# Nanobody substitutions at a helical patch of KorA

A lysine on a helix of KorA, a transcriptional regulator from Erwiniaceae, offered a positive charge beside a tyrosine and a leucine, and a nanobody (VHH) was modelled across this patch. All structures and outcomes here came from computation, not from an assay.

Target sequence: MAHKRKISQQEWERILPAMETFAEITTKMAYLVLVKEEKQSDVATLLARSKQNVGNAVKRVWDLYTEMENIEGSKLCFVSVWIPEKDAIEVKKIAAKYPINKGAL

Starting nanobody: QVQLVESGGGLVQPGRSLRLSCAASGYISSDDDIAWYRQAPGKQRELVASIYAGGFTIYADSVKGRFTISRDNGKNTVYLQMNSLKPEDTAVYYCNVDSKKYWGQGTQVTVSS

Predicted structure:
Amino acid sequence: MAHKRKISQQEWERILPAMETFAEITTKMAYLVLVKEEKQSDVATLLARSKQNVGNAVKRVWDLYTEMENIEGSKLCFVSVWIPEKDAIEVKKIAAKYPINKGAL
Amino acid sequence: QVQLVESGGGLVQPGRSLRLSCAASGYISSDDDIAWYRQAPGKQRELVASIYAGGFTIYADSVKGRFTISRDNGKNTVYLQMNSLKPEDTAVYYCNVDSKKYWGQGTQVTVSS
């Protein structure tokens, strides 16, 4: 059975903040393959990258996506708000439970 | 339903510039993917530049830094500014809307001494 990895535009926008530290080229390669369903070989030619680079970018984003889909069976949200410092400490403790937030705290 | 008409092609010398236009007869949503493709004789049609939802742009490596895709939603028009043209840019250029769904008939660009 052919295995098709796809991320919808809406799902992509939800996970995009988690890719903020990714190289721009990595994000572009993964978008073309996973969201726009372009062939990895065509993306490699388009962006003058090796097929291995494209495959690695796709895998990195796909692993992130599947990890986010599995956490608590719930959709993850990015939240950016102003709150008192004492409450921010508690928010950081909550966020630290999730591997996606390593390095951001 | 959208009908697309490309214009602005022509014969130019290497190093010169051209601006391609694509006029749409129907509404183009800000959420629609917009792209320019090109096809040289005997070659496959290839992506040149695109604007995806959210303004996310992609350029083929061969044109990066030389070509600029843009859109004017008020005029229902898509543009491709082509600077520093090279002979290898010679092709029929096609406007595309909605991820390969709507295509124009193409405009010829020829770059030759």

Numbering runs sequentially along each chain, not by an antibody scheme. Each mutant was built from and compared with the baseline, the best design up to that point.

## I58Y

Binder Ile58, in CDR2, lay against target Lys28 and Leu32. In simulations of the complex, I58Y was predicted to bind less favorably than the baseline and was dropped. The mutant could not be placed reliably on the target, perhaps because the aromatic ring needed more room than this spot offered.

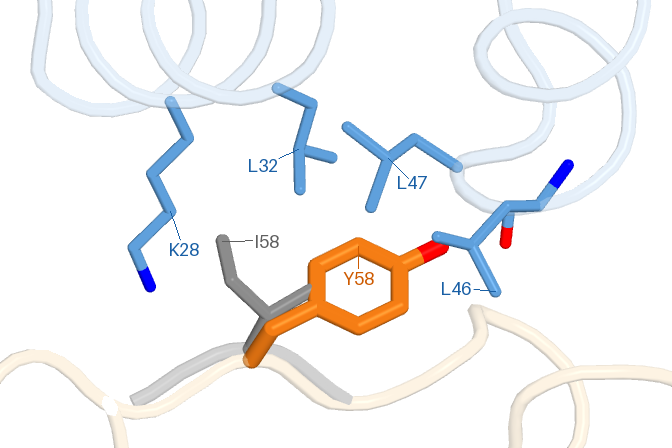
I58Y laid onto the earlier design's pose, with the old side chain in gray, the new one in orange, and target Lys28, Leu32, Leu46 and Leu47 in blue. The close-ups each come from a single predicted structure, whose polar contacts are dashed; some don't hold up in repeat predictions, and the text doesn't count them.

## A53P

Binder Ala53, in CDR2, rested on target Gln9. Introducing A53P raised the predicted affinity, and the mutant became the baseline. Proline touched the same glutamine, so no new partner explained the gain. Its ring may have stiffened the loop in a suitable shape.

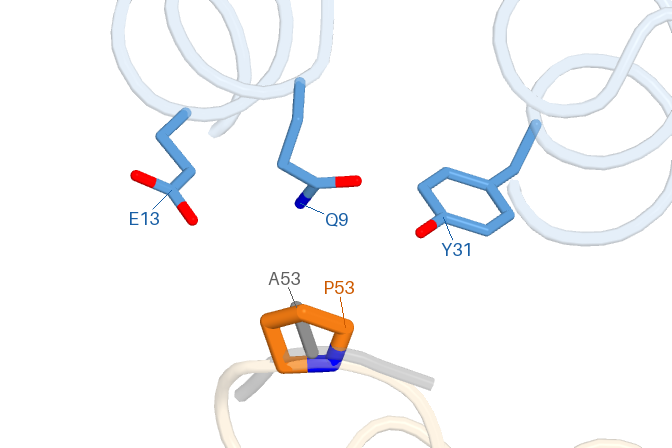
A53P with target Gln9, Glu13 and Tyr31.

## P53G

The binder's new Pro53 sat against target Gln9. P53G greatly weakened modelled binding, so proline stayed. No dependable pose emerged. Glycine has no side chain to offer Gln9 and allows the most backbone freedom, and either could have unsettled CDR2.

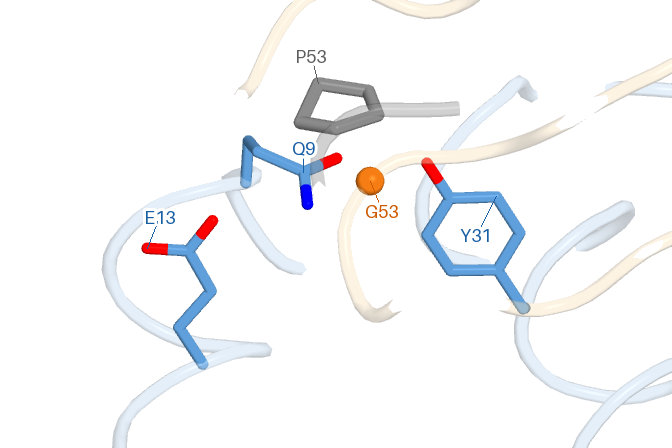
P53G with target Gln9, Glu13 and Tyr31.

## I34L

Binder Ile34, in CDR1, had no consistent contact with KorA. The I34L mutant was computed to bind less favorably and was discarded. Leucine made no lasting contact either, so the interface did not explain the loss. An effect on the nanobody's internal packing was one possibility.

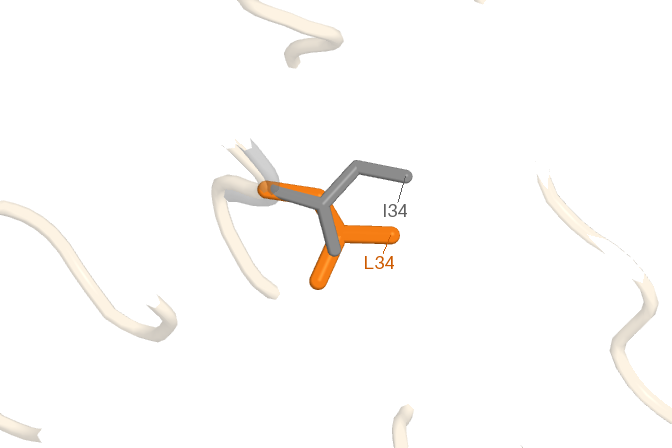
I34L, with no target residue near enough to be drawn.

## F56M

Binder Phe56, in CDR2, leaned on target Lys28 and Tyr31. F56M increased the computed affinity and was carried forward. Methionine kept both partners. Its flexible, nonpolar chain may have fitted along the lysine's hydrocarbon stem and the tyrosine ring better than a rigid phenyl group did.

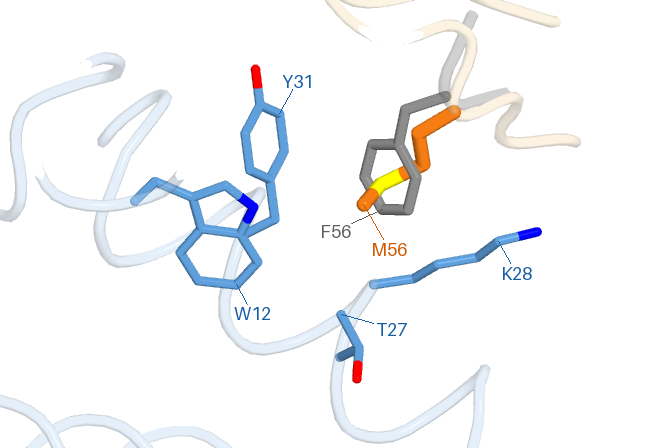
F56M with target Trp12, Thr27, Lys28 and Tyr31.

## S99A

Binder Ser99, in CDR3, only grazed target Lys36. S99A left predicted binding about as it was, and serine was retained. Alanine had no persistent target contact, which suggested that the hydroxyl contributed little in this baseline.

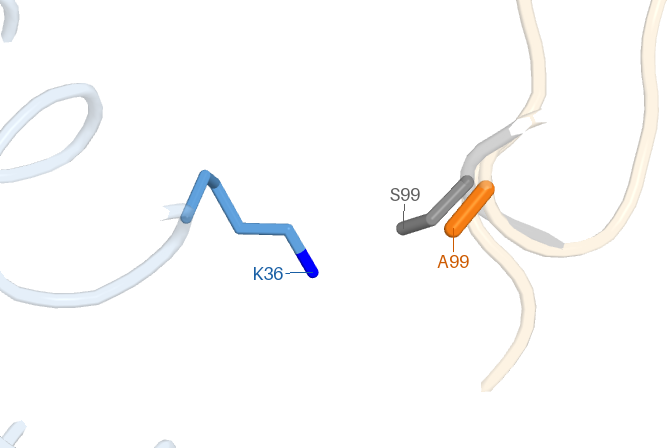
S99A with target Lys36.

## D33G

Binder Asp33, in CDR1, formed a salt bridge with target Lys36. In simulation, D33G was predicted to bind far less favorably and was rejected. The mutant found no well-defined position on KorA, probably because removing the carboxylate left the lysine without its countercharge.

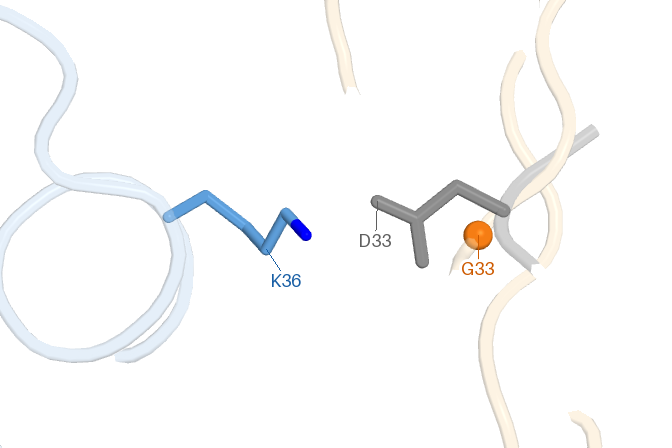
D33G with target Lys36.

## G54L+G55N+I58V

In the binder's CDR2, Gly54 and Gly55 had no regular target contacts, while Ile58 met target Lys28 and Leu32. Introducing G54L+G55N+I58V raised the predicted affinity, and all three substitutions entered the baseline.

Leu54 now lay against target Glu13, Asn55 stayed clear of the target, and Val58 kept both of isoleucine's partners. The added surface at position 54 was a plausible contributor, but this mutant could not separate the three effects.

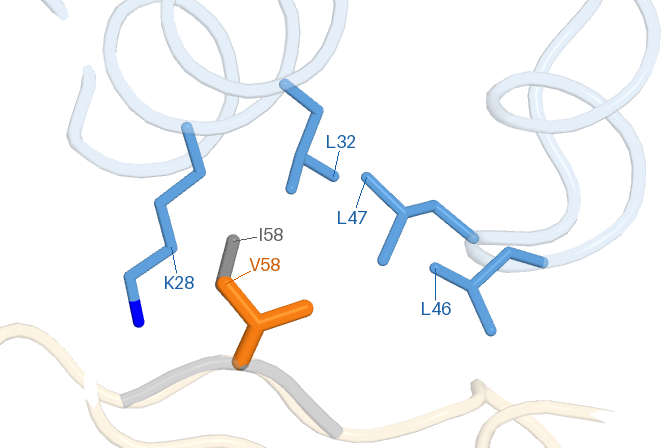
I58V with target Lys28, Leu32, Leu46 and Leu47.

## Y52E

Binder Tyr52, in CDR2, spanned target Tyr31, Leu32 and Lys36. Y52E sharply weakened computed binding and was not kept. Its placement on the target became uncertain. Although glutamate could in principle pair with Lys36, it probably could not replace a broad ring over the neighboring tyrosine and leucine.

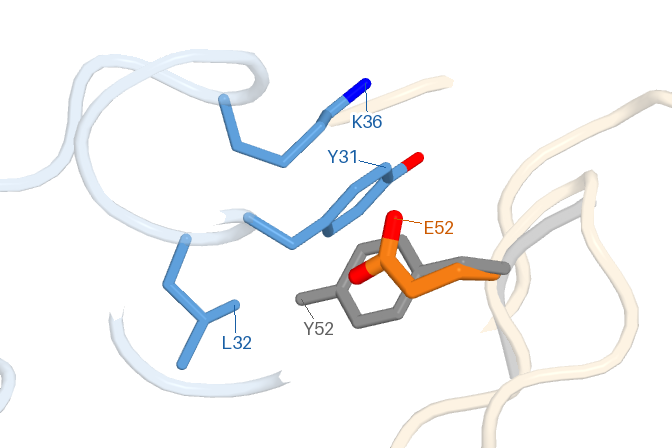
Y52E laid onto the earlier design's pose, with target Tyr31, Leu32 and Lys36.

## P53E

Binder Pro53 still contacted target Gln9. The P53E mutant was predicted to bind less favorably, leaving the baseline unchanged. Glutamate reached Gln9 too, but brought its negative charge close to target Glu13, and binder Val58 lost contact with target Lys28. Charge repulsion and the loss of proline's rigidity may both have shifted the loop.

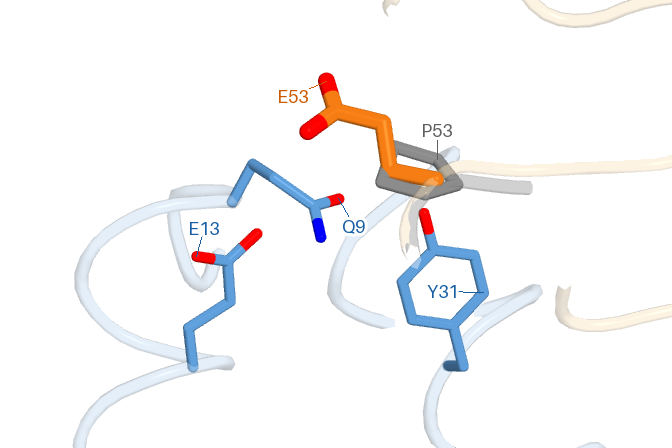
P53E with target Gln9, Glu13 and Tyr31.

## P53G with Leu54 present

Binder Pro53, resting on target Gln9, was again replaced by glycine, now in a baseline containing Leu54, Asn55, Met56 and Val58. P53G lowered the predicted affinity by a large margin and was discarded. Once more there was no reliable pose, so the remodelled loop apparently could not make up for glycine here.

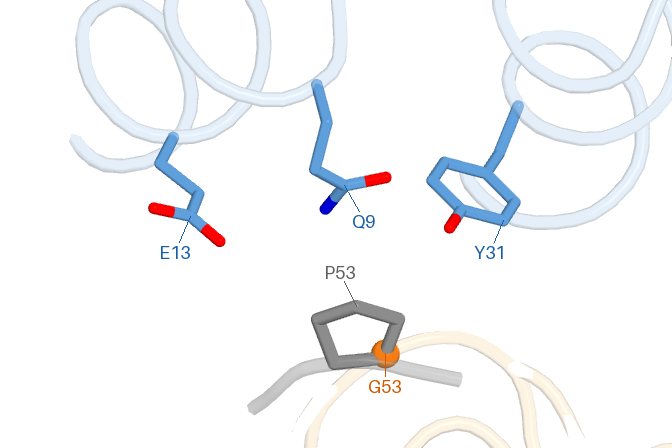
P53G in the later baseline, with target Gln9, Glu13 and Tyr31.

## D33K+L54F+K100S

Binder Asp33 and Lys100 (CDR3) formed salt bridges with target Lys36 and Glu38, respectively, and binder Leu54 touched target Glu13. Together, D33K+L54F+K100S greatly weakened modelled binding, and none was retained.

The complex had no trustworthy arrangement. The substitutions removed both charge pairs, put a positive charge where Lys36 had met a negative one, and enlarged residue 54. The charge changes were likely culprits, but the loss could not be assigned to any single substitution.

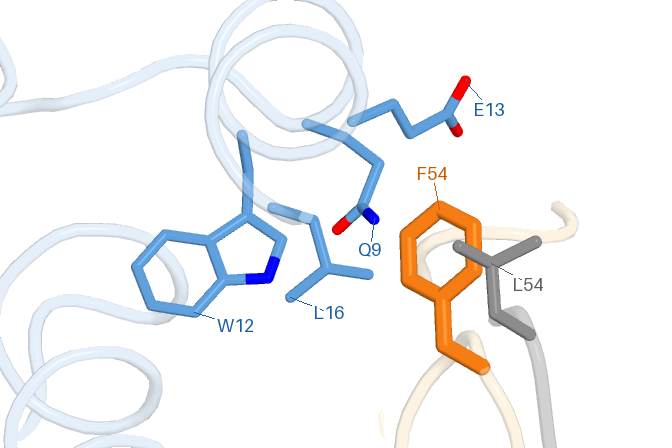
L54F with target Gln9, Trp12, Glu13 and Leu16.

## L54P

Binder Leu54 lay against target Glu13. From simulations of the complex, L54P was expected to bind less favorably than the baseline and was set aside. Pro54 only brushed Glu13, while binder Pro53 traded its packing against target Gln9 for a backbone hydrogen bond to it. A second consecutive proline probably reshaped the loop, and it lacked leucine's reach.

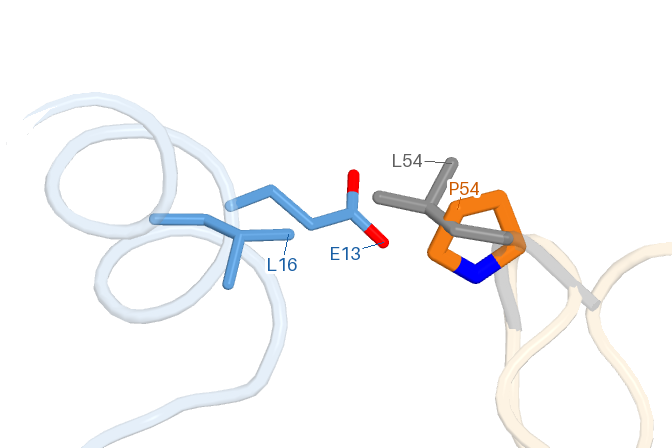
L54P with target Glu13 and Leu16.

## D33I

Binder Asp33 was paired with target Lys36. Introducing D33I cut the computed affinity steeply, so aspartate remained. No convincing pose was found. Isoleucine supplied the bulk that glycine had lacked, yet fared poorly too, suggesting that filling the space was not enough.

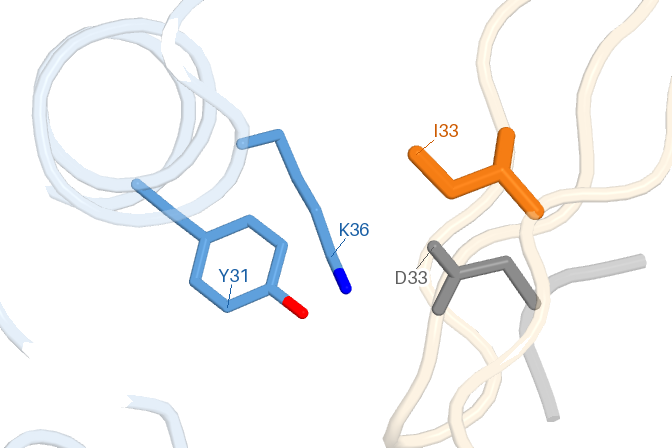
D33I with target Tyr31 and Lys36.

## D33N

Binder Asp33, the salt-bridge partner of target Lys36, was next changed to its neutral amide counterpart. D33N greatly weakened predicted binding and was rejected.

Asn33 made only a glancing contact with Lys36, and the interface rearranged. Binder Asp31 gained contact with target Gln9, and binder Val58 moved from target Lys28 to Leu46. Binder Asp61, in the framework, lost its backbone hydrogen bond to target Leu46 and its contact with target Leu47. Because asparagine is nearly the same shape as aspartate, this pointed to the charge as what held the nanobody in register.

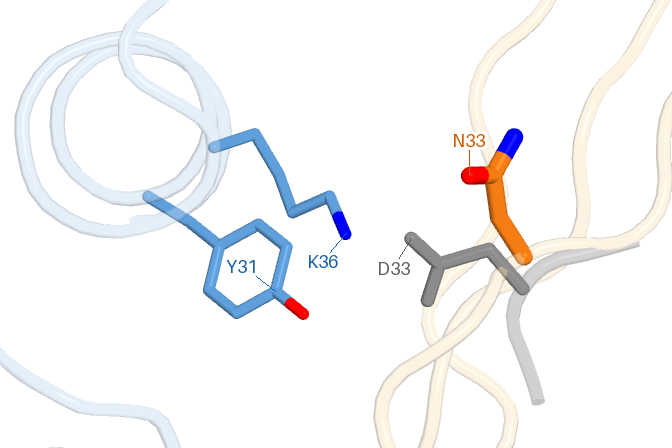
D33N with target Tyr31 and Lys36.

## L54N

Binder Leu54 covered part of target Glu13. The L54N mutant was computed to bind far less favorably, and leucine stayed. Asparagine lost that contact and only skimmed target Trp12 and Leu16. A shorter, polar side chain probably suited these nonpolar neighbors and the stem of Glu13 poorly. With L54P, this supported a real role for Leu54 in the baseline.

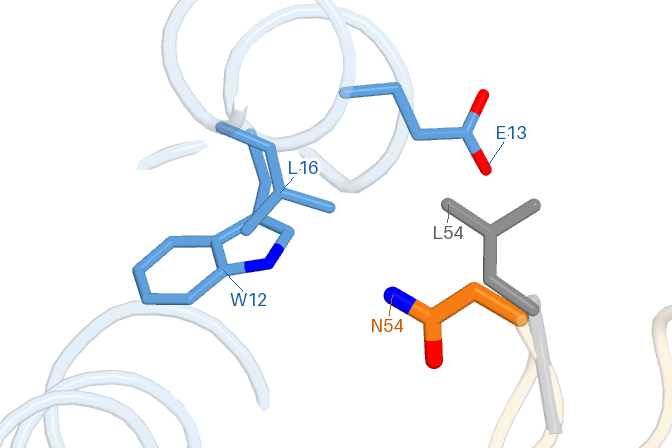
L54N with target Trp12, Glu13 and Leu16.

## D33E

Binder Asp33 reached target Lys36 with a short acidic side chain. D33E lowered the modelled affinity and was not adopted. Glutamate preserved the salt bridge, and the loss was smaller than with glycine, isoleucine or asparagine. Charge thus seemed to matter most, while the extra methylene may have made the pairing less well aligned.

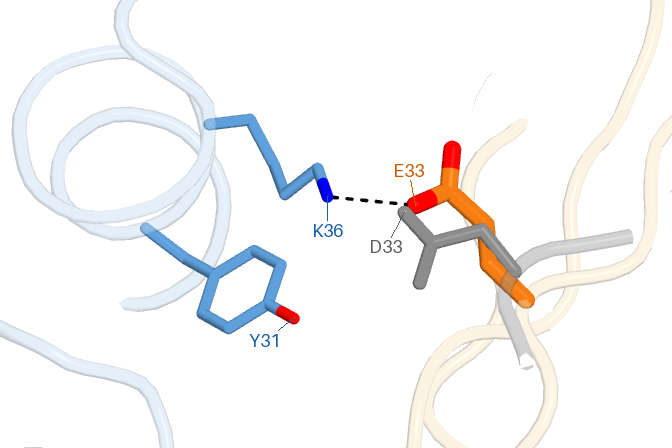
D33E with target Tyr31 and Lys36.

## T57L

Binder Thr57, in CDR2, hydrogen-bonded to target Lys28 through its backbone. T57L left computed binding essentially unchanged, and threonine was kept. Leucine made the same bond, as might be expected of a contact that did not use the side chain.

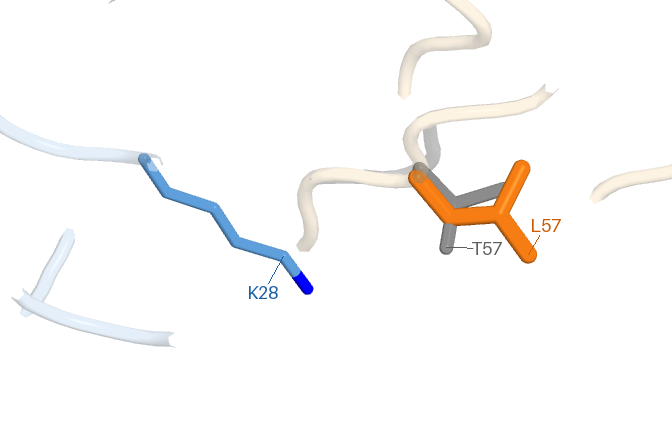
T57L with target Lys28.

## The resulting design

The best design carried A53P+G54L+G55N+F56M+I58V, all in CDR2. It was predicted to bind far more favorably than the starting nanobody, with a confidently modelled interface.

Final nanobody: QVQLVESGGGLVQPGRSLRLSCAASGYISSDDDIAWYRQAPGKQRELVASIYPLNMTVYADSVKGRFTISRDNGKNTVYLQMNSLKPEDTAVYYCNVDSKKYWGQGTQVTVSS

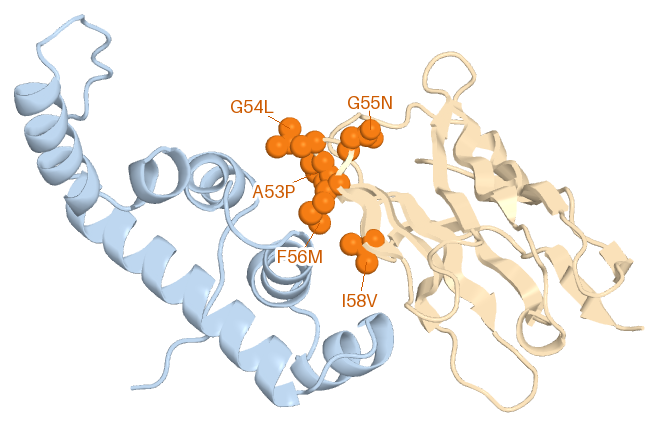
The whole final complex, with the target in pale blue, the binder in pale orange, and side chains that differ from the start as orange spheres.

## What KorA wanted from a binder

The predictions favored a short acidic residue at binder position 33, facing target Lys36. Aspartate did best, glutamate fell short, and every neutral replacement tried was very costly. They also favored Tyr52 over an acidic substitute, with its ring across target Tyr31, Leu32 and Lys36.

Along the rest of CDR2, the models preferred nonpolar side chains of moderate size: rigid Pro53 at target Gln9, Leu54 at Glu13, and flexible Met56 at Lys28 and Tyr31. Position 58 accommodated isoleucine or valine against target Lys28 and Leu32, although valine, like Asn55, was never tested alone.

Binder Lys100 paired with target Glu38, and binder framework residues Leu47 and Asp61 met the target's Leu46 to Ala48 stretch, but their individual contributions were not established. Binder positions 57 and 99 each tolerated the one substitution tried, though Ser99 did hydrogen-bond to target Lys36 in the final model.

In the binder, the predictions argued against losing the negative charge at 33, glutamate at 52 or 53, glycine at 53, proline or asparagine at 54, tyrosine at 58, and leucine at 34, even though that position lay outside the interface.